The target is a copper-binding protein, or possibly one domain of it, with this sequence: MRKMMAALALMGATLATSAADAHHSFGMFDMTKEVTITGKVRKFQWTNPHSYIQLTVTDASGKEVEYSLEMGAPMYLYARGWRPATLKPGMMISVKLSPLRNGEPGGVVRDVLTPDGKPIGTNQ

The starting design was a 63-residue minibinder: SEVPDLSFNSAEDLDKFAAMSREQKIAVLRKSFKTHPEAKKGLESFAIISGISLKELEALAAE

The two are predicted to dock like this:
Amino acid sequence: MRKMMAALALMGATLATSAADAHHSFGMFDMTKEVTITGKVRKFQWTNPHSYIQLTVTDASGKEVEYSLEMGAPMYLYARGWRPATLKPGMMISVKLSPLRNGEPGGVVRDVLTPDGKPIGTNQ
Amino acid sequence: SEVPDLSFNSAEDLDKFAAMSREQKIAVLRKSFKTHPEAKKGLESFAIISGISLKELEALAAE
């Protein structure tokens, strides 16, 4: 409990806006892991309490798998240079994420990049 | 003059807020901190968006 609460406090500023949001997010996600996936944006949802990227990933066999990727609230994204139009349907992107613990396709976003590794939506 | 009630979840309203004068931004935030105390959790984001220092925003939120 104390270790999990400390980890939530360290991560709250970028991915979650409240203790309830942080608790829900960290319970579902394996925050000890980071994976990078590349796919095509199907939809970018600018919503509360979290925004989402719906990403279509094509595996080696040609099978399409949809990932639902959780982001922070609109105000936090806006402060980082994000806008509703930052991602449009059909864009190819790479996403660094912490995956769902249950192994389903999804996770919480740590970073969003062009496929060749350049930042998207940050004020760098 | 009238202080608008902005939704900080709407990109359109955030654009309006970002375009305000410093004095207008302070008036909007003072109103928001009174009517929606949970807005005080967003001070770091407000500092980035508004260009008002975090220290000044903390003082405003403590009113």

The site on the target combined a helical stretch (Pro74, Met75, Tyr76, Tyr78, Ala79 and Arg80) with the loop residues Trp46, Asn48, Arg83 and Pro84. The binder met this largely nonpolar surface with a loop (Phe8, Asn9), helix 1 (Ala11, Leu14, Asp15) and helix 3 (Ser45, Phe46, Ile48, Ile49). All structures and binding outcomes here are predictions, with no experimental measurements behind them.

Each round made one or more changes to the working design, meaning the best binder up to that point, and the variant was compared with it.

## Round 1: Ala39Ile

Ala39Ile, in the binder's helix 3, ranked worse and was not kept. The alanine had made no steady contact with the target, and the isoleucine variant could not be placed with confidence, so the contacts offered no explanation.

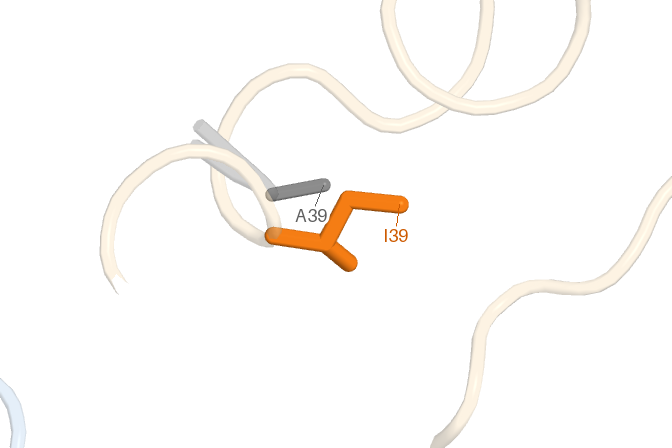
Ala39Ile is overlaid on the earlier pose, with the old side chain gray and the new one orange; target residues, blue elsewhere, are too distant to appear. These views use one predicted model apiece and draw its polar contacts as dashes; the text goes by what most predictions agree on, which may be fewer bonds.

## Round 2: Phe8Val

Phe8Val, in the binder's loop, gave a far poorer predicted binder, so Phe8 stayed. Its ring had rested against target Met75, whereas the variant had no reliable binding arrangement. Aromatic rings pair well with methionine's polarizable sulfur, and valine was probably too short to supply that contact.

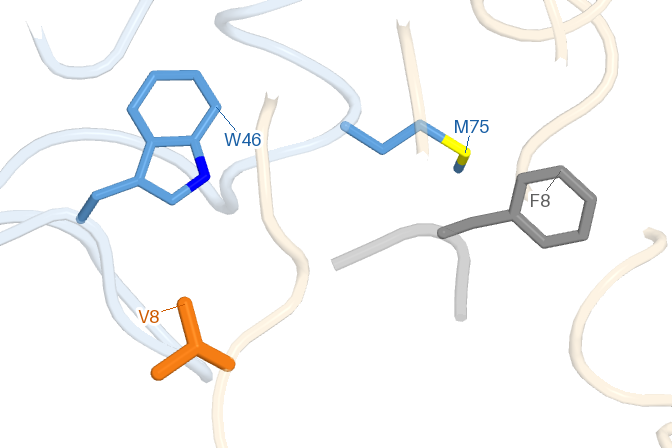
Phe8Val is superimposed on the earlier pose beside target Trp46 and Met75.

## Round 3: Leu14Val

Leu14Val, in helix 1, was predicted to impair binding severely and was dropped. Leucine had touched target Met75 and Tyr78, with a backbone hydrogen bond to the latter. The valine variant's placement was uncertain, but a side chain one carbon shorter may have failed to fill the same space.

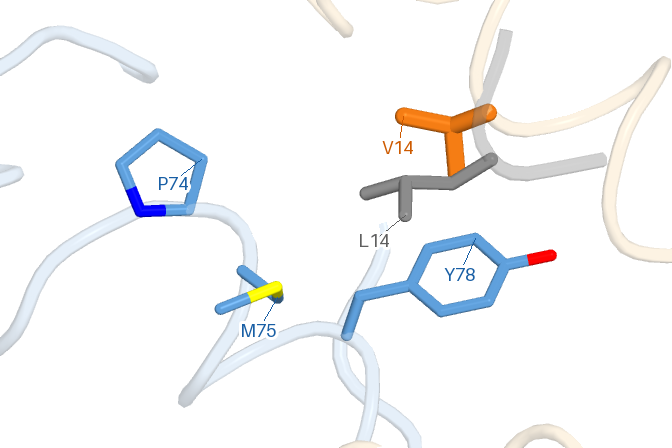
Leu14Val is laid onto the earlier pose with target Pro74, Met75 and Tyr78.

## Round 4: Ala11Leu

Ala11Leu, also in helix 1, was expected to reduce affinity, and alanine was retained. Its methyl group had nestled against target Trp46 and Pro84. No dependable complex emerged with leucine, suggesting that those rings left little room for a larger group.

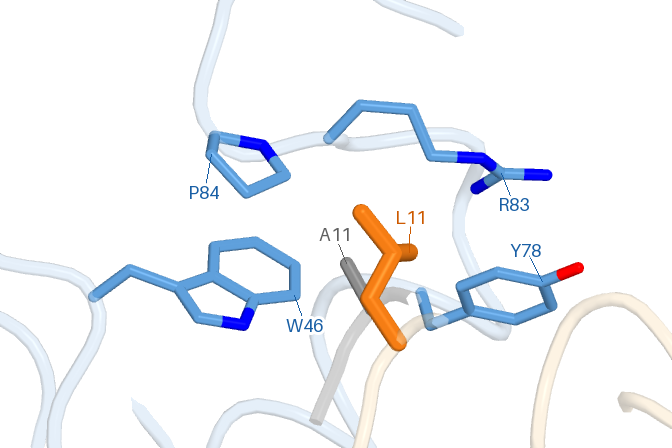
Ala11Leu appears among target Trp46, Tyr78, Arg83 and Pro84.

## Round 5: Phe46Tyr

With Phe46Tyr in helix 3, the design ranked far worse, and the change was discarded. Binder Phe46 had leaned on target Met75, while the variant could not be positioned reliably. Tyrosine adds only a hydroxyl, which may have crowded this nonpolar spot or been buried without a hydrogen-bonding partner.

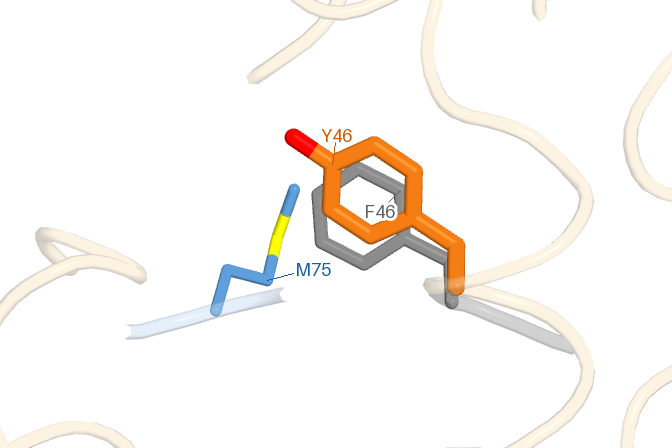
Phe46Tyr is overlaid on the earlier pose next to target Met75.

## Round 6: Ser45Ile

Ser45Ile, in helix 3, made the design less likely to bind, by the model, and was set aside. Serine had lain against target Met75, and with isoleucine the binding geometry became doubtful. A hydrophobic group might seem a natural partner for methionine, but the space probably suited only a small one.

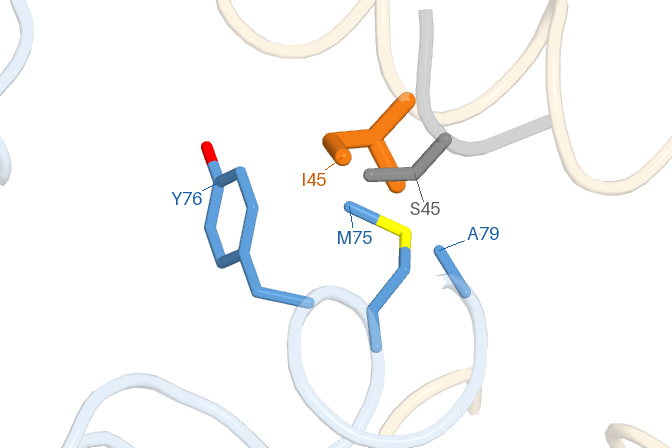
Ser45Ile is shown with target Met75, Tyr76 and Ala79.

## Round 7: Leu14Ile

Leu14Ile produced a much poorer predicted binder, leaving the working design unchanged. Leucine's contacts with target Met75 and Tyr78 gave way to an uncertain complex. Because the two side chains are isomers, shape was the likely cause: isoleucine, like valine, branches next to the backbone, which redistributes its bulk and suits a helix less well.

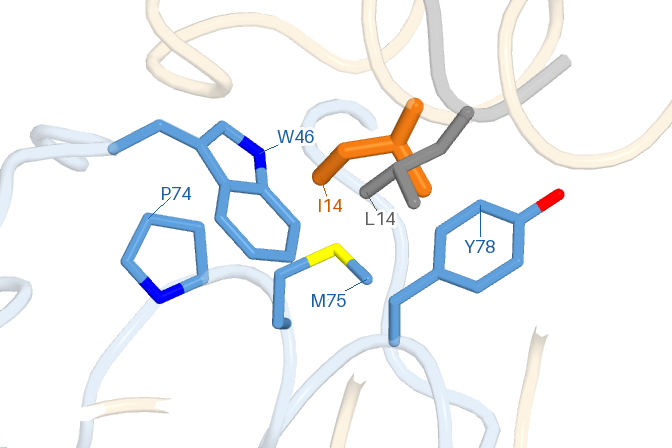
Leu14Ile is drawn with target Trp46, Pro74, Met75 and Tyr78.

## Round 8: Phe46Leu

Phe46Leu was expected to enhance affinity greatly and entered the working design. Both side chains contacted target Met75, although binder Leu14 lost its own contact with that methionine. The gain therefore seemed to lie in the quality of the fit, with leucine perhaps staying hydrophobic while settling more easily than a broad, rigid ring.

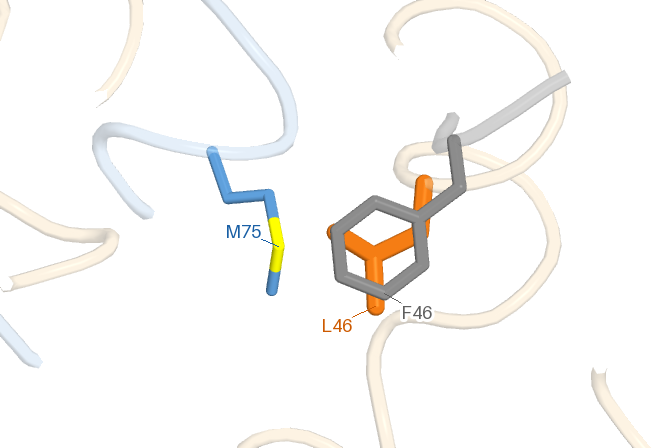
Phe46Leu is shown beside target Met75.

## Round 9: Leu14Phe

Leu14Phe ranked far worse than the new working design and was not adopted. Where leucine had touched only target Tyr78, phenylalanine also reached Pro74 and Met75, while binder Asn9 stopped resting against target Asn48. The larger ring may have nudged the neighboring loop out of place. Touching more residues did not amount to fitting better.

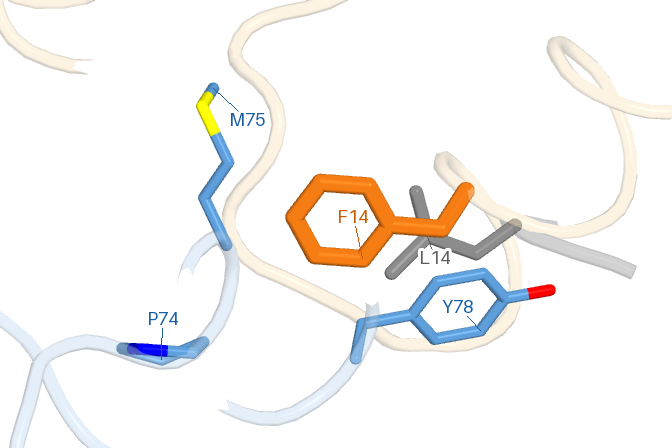
Leu14Phe appears with target Pro74, Met75 and Tyr78.

## Round 10: Ala11Phe and Ser45Trp

Together, Ala11Phe and Ser45Trp were predicted to impair binding sharply, and neither was kept. Alanine had met target Trp46 and Pro84, and serine target Met75, but the variant had no trustworthy placement. Crowding was plausible at either position, though the paired changes could not show which mattered more.

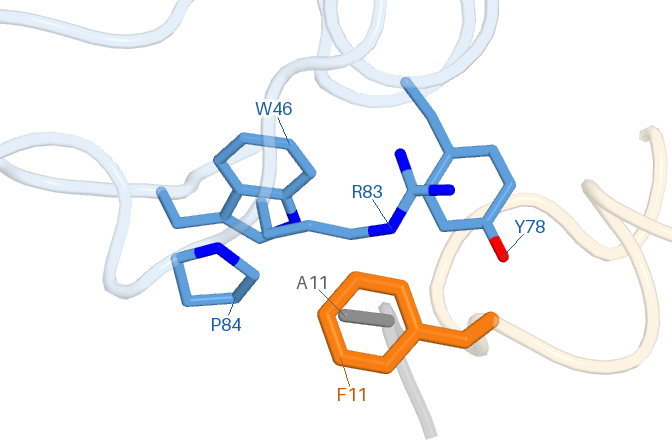
Ala11Phe is drawn among target Trp46, Tyr78, Arg83 and Pro84.

## Round 11: Ser45Ile

Ser45Ile, now alongside binder Leu46, ranked far worse, so serine remained. Its contact with target Met75 was again replaced by an unreliable arrangement. Shrinking the neighboring residue had apparently not made room for a bulky, branched side chain here.

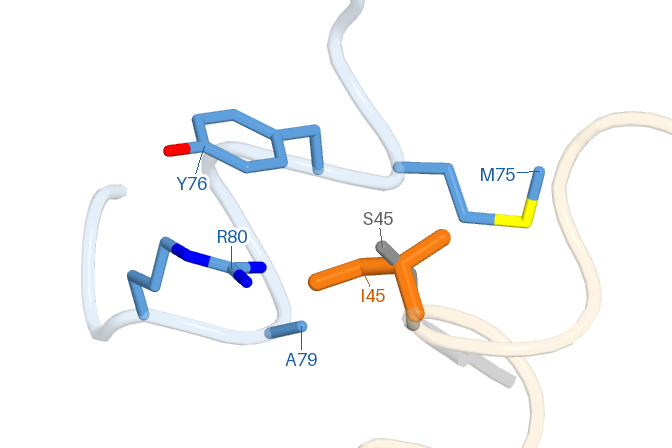
Ser45Ile is laid onto the earlier pose with target Met75, Tyr76, Ala79 and Arg80.

## Round 12: Leu46Val

Leu46Val yielded a poorer predicted binder and was dropped. Valine still touched target Met75, as leucine had, but its shorter side chain probably did so less snugly. Read with round 8, this suggested a preferred size between valine and phenylalanine.

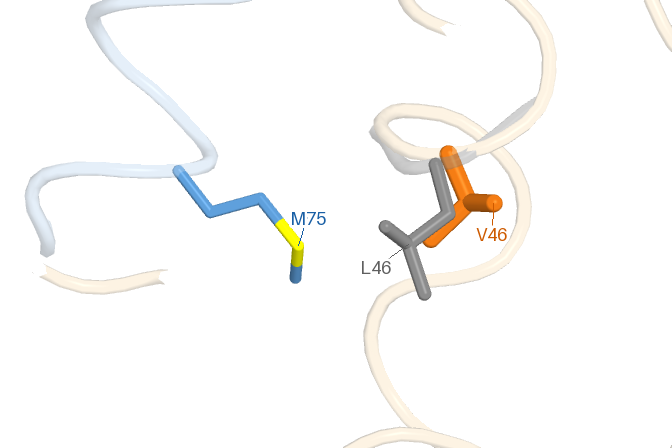
Leu46Val is shown next to target Met75.

## Round 13: Ala39Ile

Ala39Ile, this time with Leu46 in the binder, was predicted to improve binding and was carried forward. Alanine had only grazed target Met75, whereas isoleucine settled against it, and binder Asp15 gained a salt bridge to target Arg83. The added nonpolar contact plausibly helped. The same change had ranked worse in round 1, on a design differing only at position 46, so its value depended on that residue.

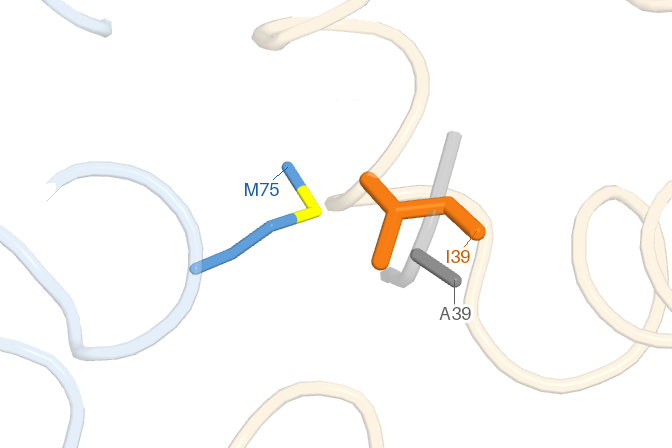
Ala39Ile appears beside target Met75.

## Round 14: Ser7Asp and Lys41His

Ser7Asp in the loop and Lys41His in helix 3 together ranked better, and both joined the working design. Binder position 7 had no steady target contact before or after. Lys41 had brushed target Tyr76, while histidine made no lasting contact. The binder shifted on the target, but the contacts did not explain the gain, and neither change could be credited alone.

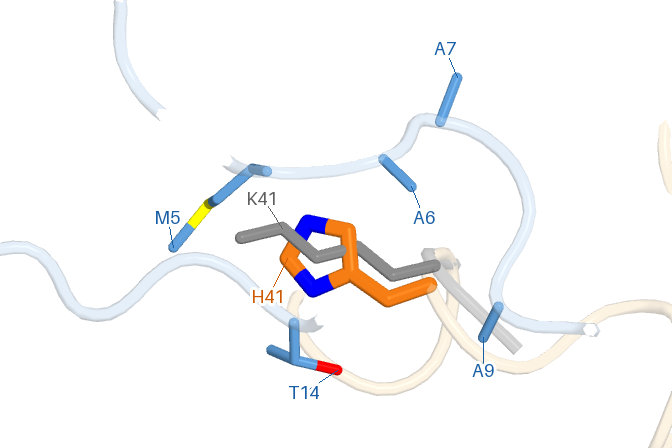
Lys41His is shown with the old binder laid onto the new pose, near target Met5, Ala6, Ala7, Ala9 and Thr14.

## Round 15: Ile49Tyr

By the model, Ile49Tyr in helix 3 left the design far less likely to bind, and it was rejected. Isoleucine had sat against target Tyr78 and Ala79, and no convincing complex formed without it. A long ring with a polar tip probably matched that patch less well than a compact hydrocarbon.

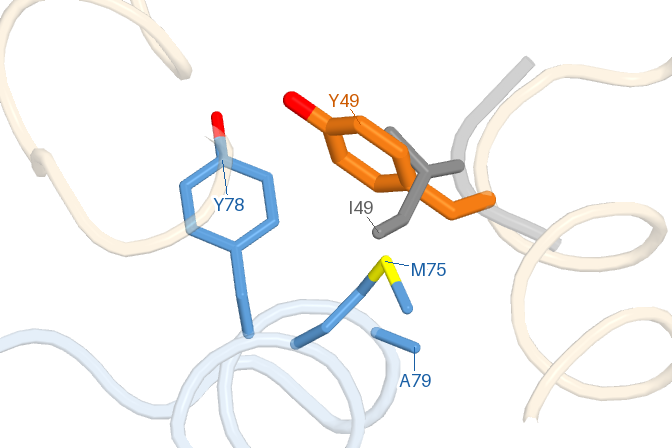
Ile49Tyr is overlaid on the earlier pose with target Met75, Tyr78 and Ala79.

## Round 16: Glu44Ile

Glu44Ile, in helix 3, was expected to reduce affinity greatly, so glutamate stayed. It had no persistent target contact, and the variant's position was uncertain, leaving the result unexplained at the interface. Replacing a charged, helix-friendly residue may have unsettled the binder itself.

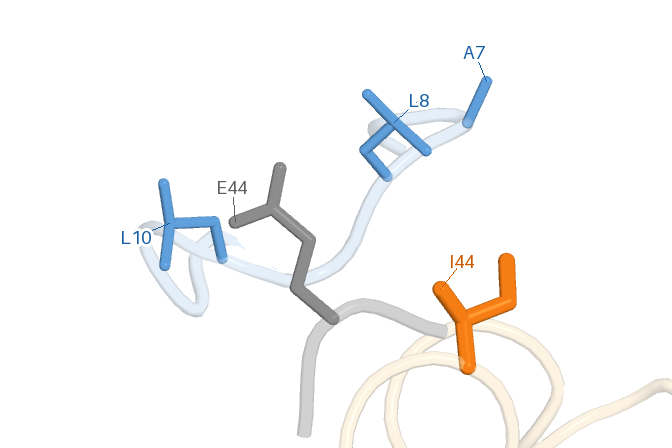
Glu44Ile is superimposed on the earlier pose near target Ala7, Leu8 and Leu10.

## Round 17: Leu46Arg

Leu46Arg ranked far worse and was discarded. Arginine kept leucine's contact with target Met75, and binder Leu14 and Ile49 now touched that methionine too, while binder Ala11 lost contact with target Tyr78. The cost of placing a long, charged side chain in nonpolar surroundings probably outweighed any added packing.

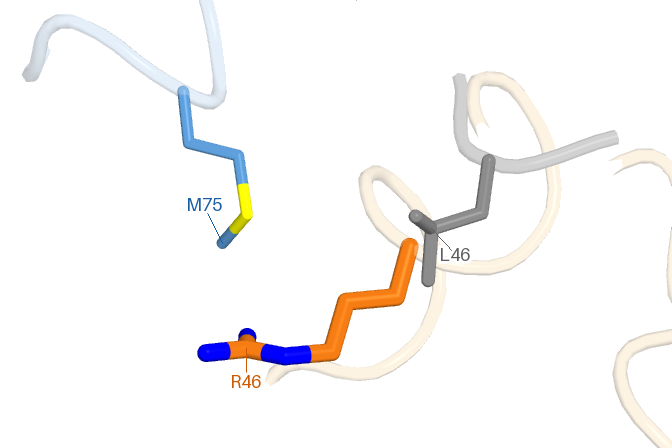
Leu46Arg is drawn beside target Met75.

## Round 18: Leu43Trp and Glu44Ile

Combining Leu43Trp and Glu44Ile in helix 3 gave a much poorer predicted binder, and neither was retained. Neither position held a steady target contact before or after, so any effect was presumably indirect. Since Glu44Ile alone had already ranked far worse, the tryptophan's own effect remained unknown.

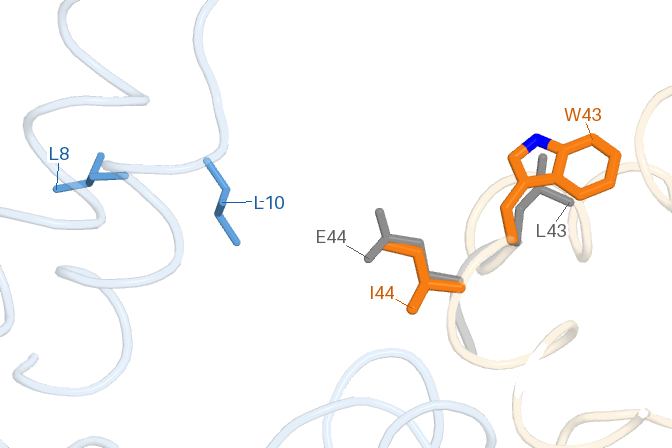
Leu43Trp and Glu44Ile appear with target Leu8 and Leu10.

## Round 19: Leu46Phe

Leu46Phe, which restored the starting residue, was predicted to impair binding, and leucine was kept. Either side chain reached target Met75. With phenylalanine, binder Leu14 regained its contact with that methionine, while binder Ala11 lost its contact with target Tyr78. The ring seemed to alter how helix 1 was seated, and the preference for leucine agreed with round 8.

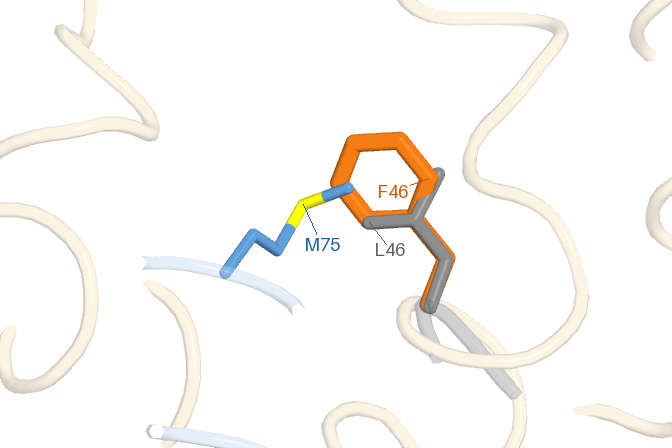
Leu46Phe is shown at target Met75, with the old binder laid onto the new pose.

## The final design

The best design overall was the one from round 14: SEVPDLDFNSAEDLDKFAAMSREQKIAVLRKSFKTHPEIKHGLESLAIISGISLKELEALAAE

It carried Ser7Asp, Ala39Ile, Lys41His and Phe46Leu, ranked far better than the start, and had a confidently predicted interface.

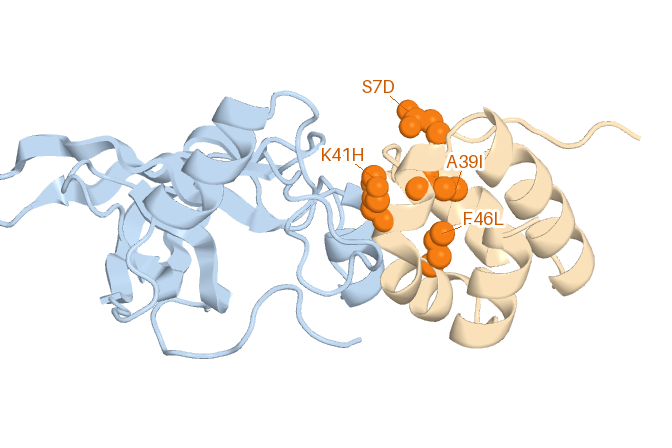
The whole final complex is shown with the target pale blue, the binder pale orange and the side chains that differ from the start as orange spheres.

## What the target wants from a binder

The predictions favored a closely fitted, mostly hydrophobic surround for target Met75, supplied by binder Phe8, Ser45 and Leu46. Position 8 did better with an aromatic ring than with valine, and position 45 with small serine than with isoleucine. At position 46, medium-sized, nonpolar leucine was preferred to shorter, aromatic or charged alternatives. Isoleucine at binder position 39 helped only once Leu46 was present, although it was not among the final interface contacts.

Around target Tyr78 and Ala79, the predictions favored aliphatic side chains of a particular shape: leucine at binder position 14, over valine, isoleucine or phenylalanine, and isoleucine at 49, over tyrosine. A small alanine at binder position 11 fitted against target Trp46, Tyr78 and Pro84. Other contacts came from residues that were never varied. Binder Ile48 lay against target Ala79, binder Asp15 hydrogen-bonded to target Tyr78, and binder Asn9 made a backbone hydrogen bond to target Trp46 while touching Asn48 and Pro74.

By these predictions, a binder should avoid extra bulk at positions 11 and 45, branching next to the backbone at 14, a hydroxyl-bearing ring or positive charge at 46, and isoleucine in place of Glu44, even though that residue made no steady contact with the target.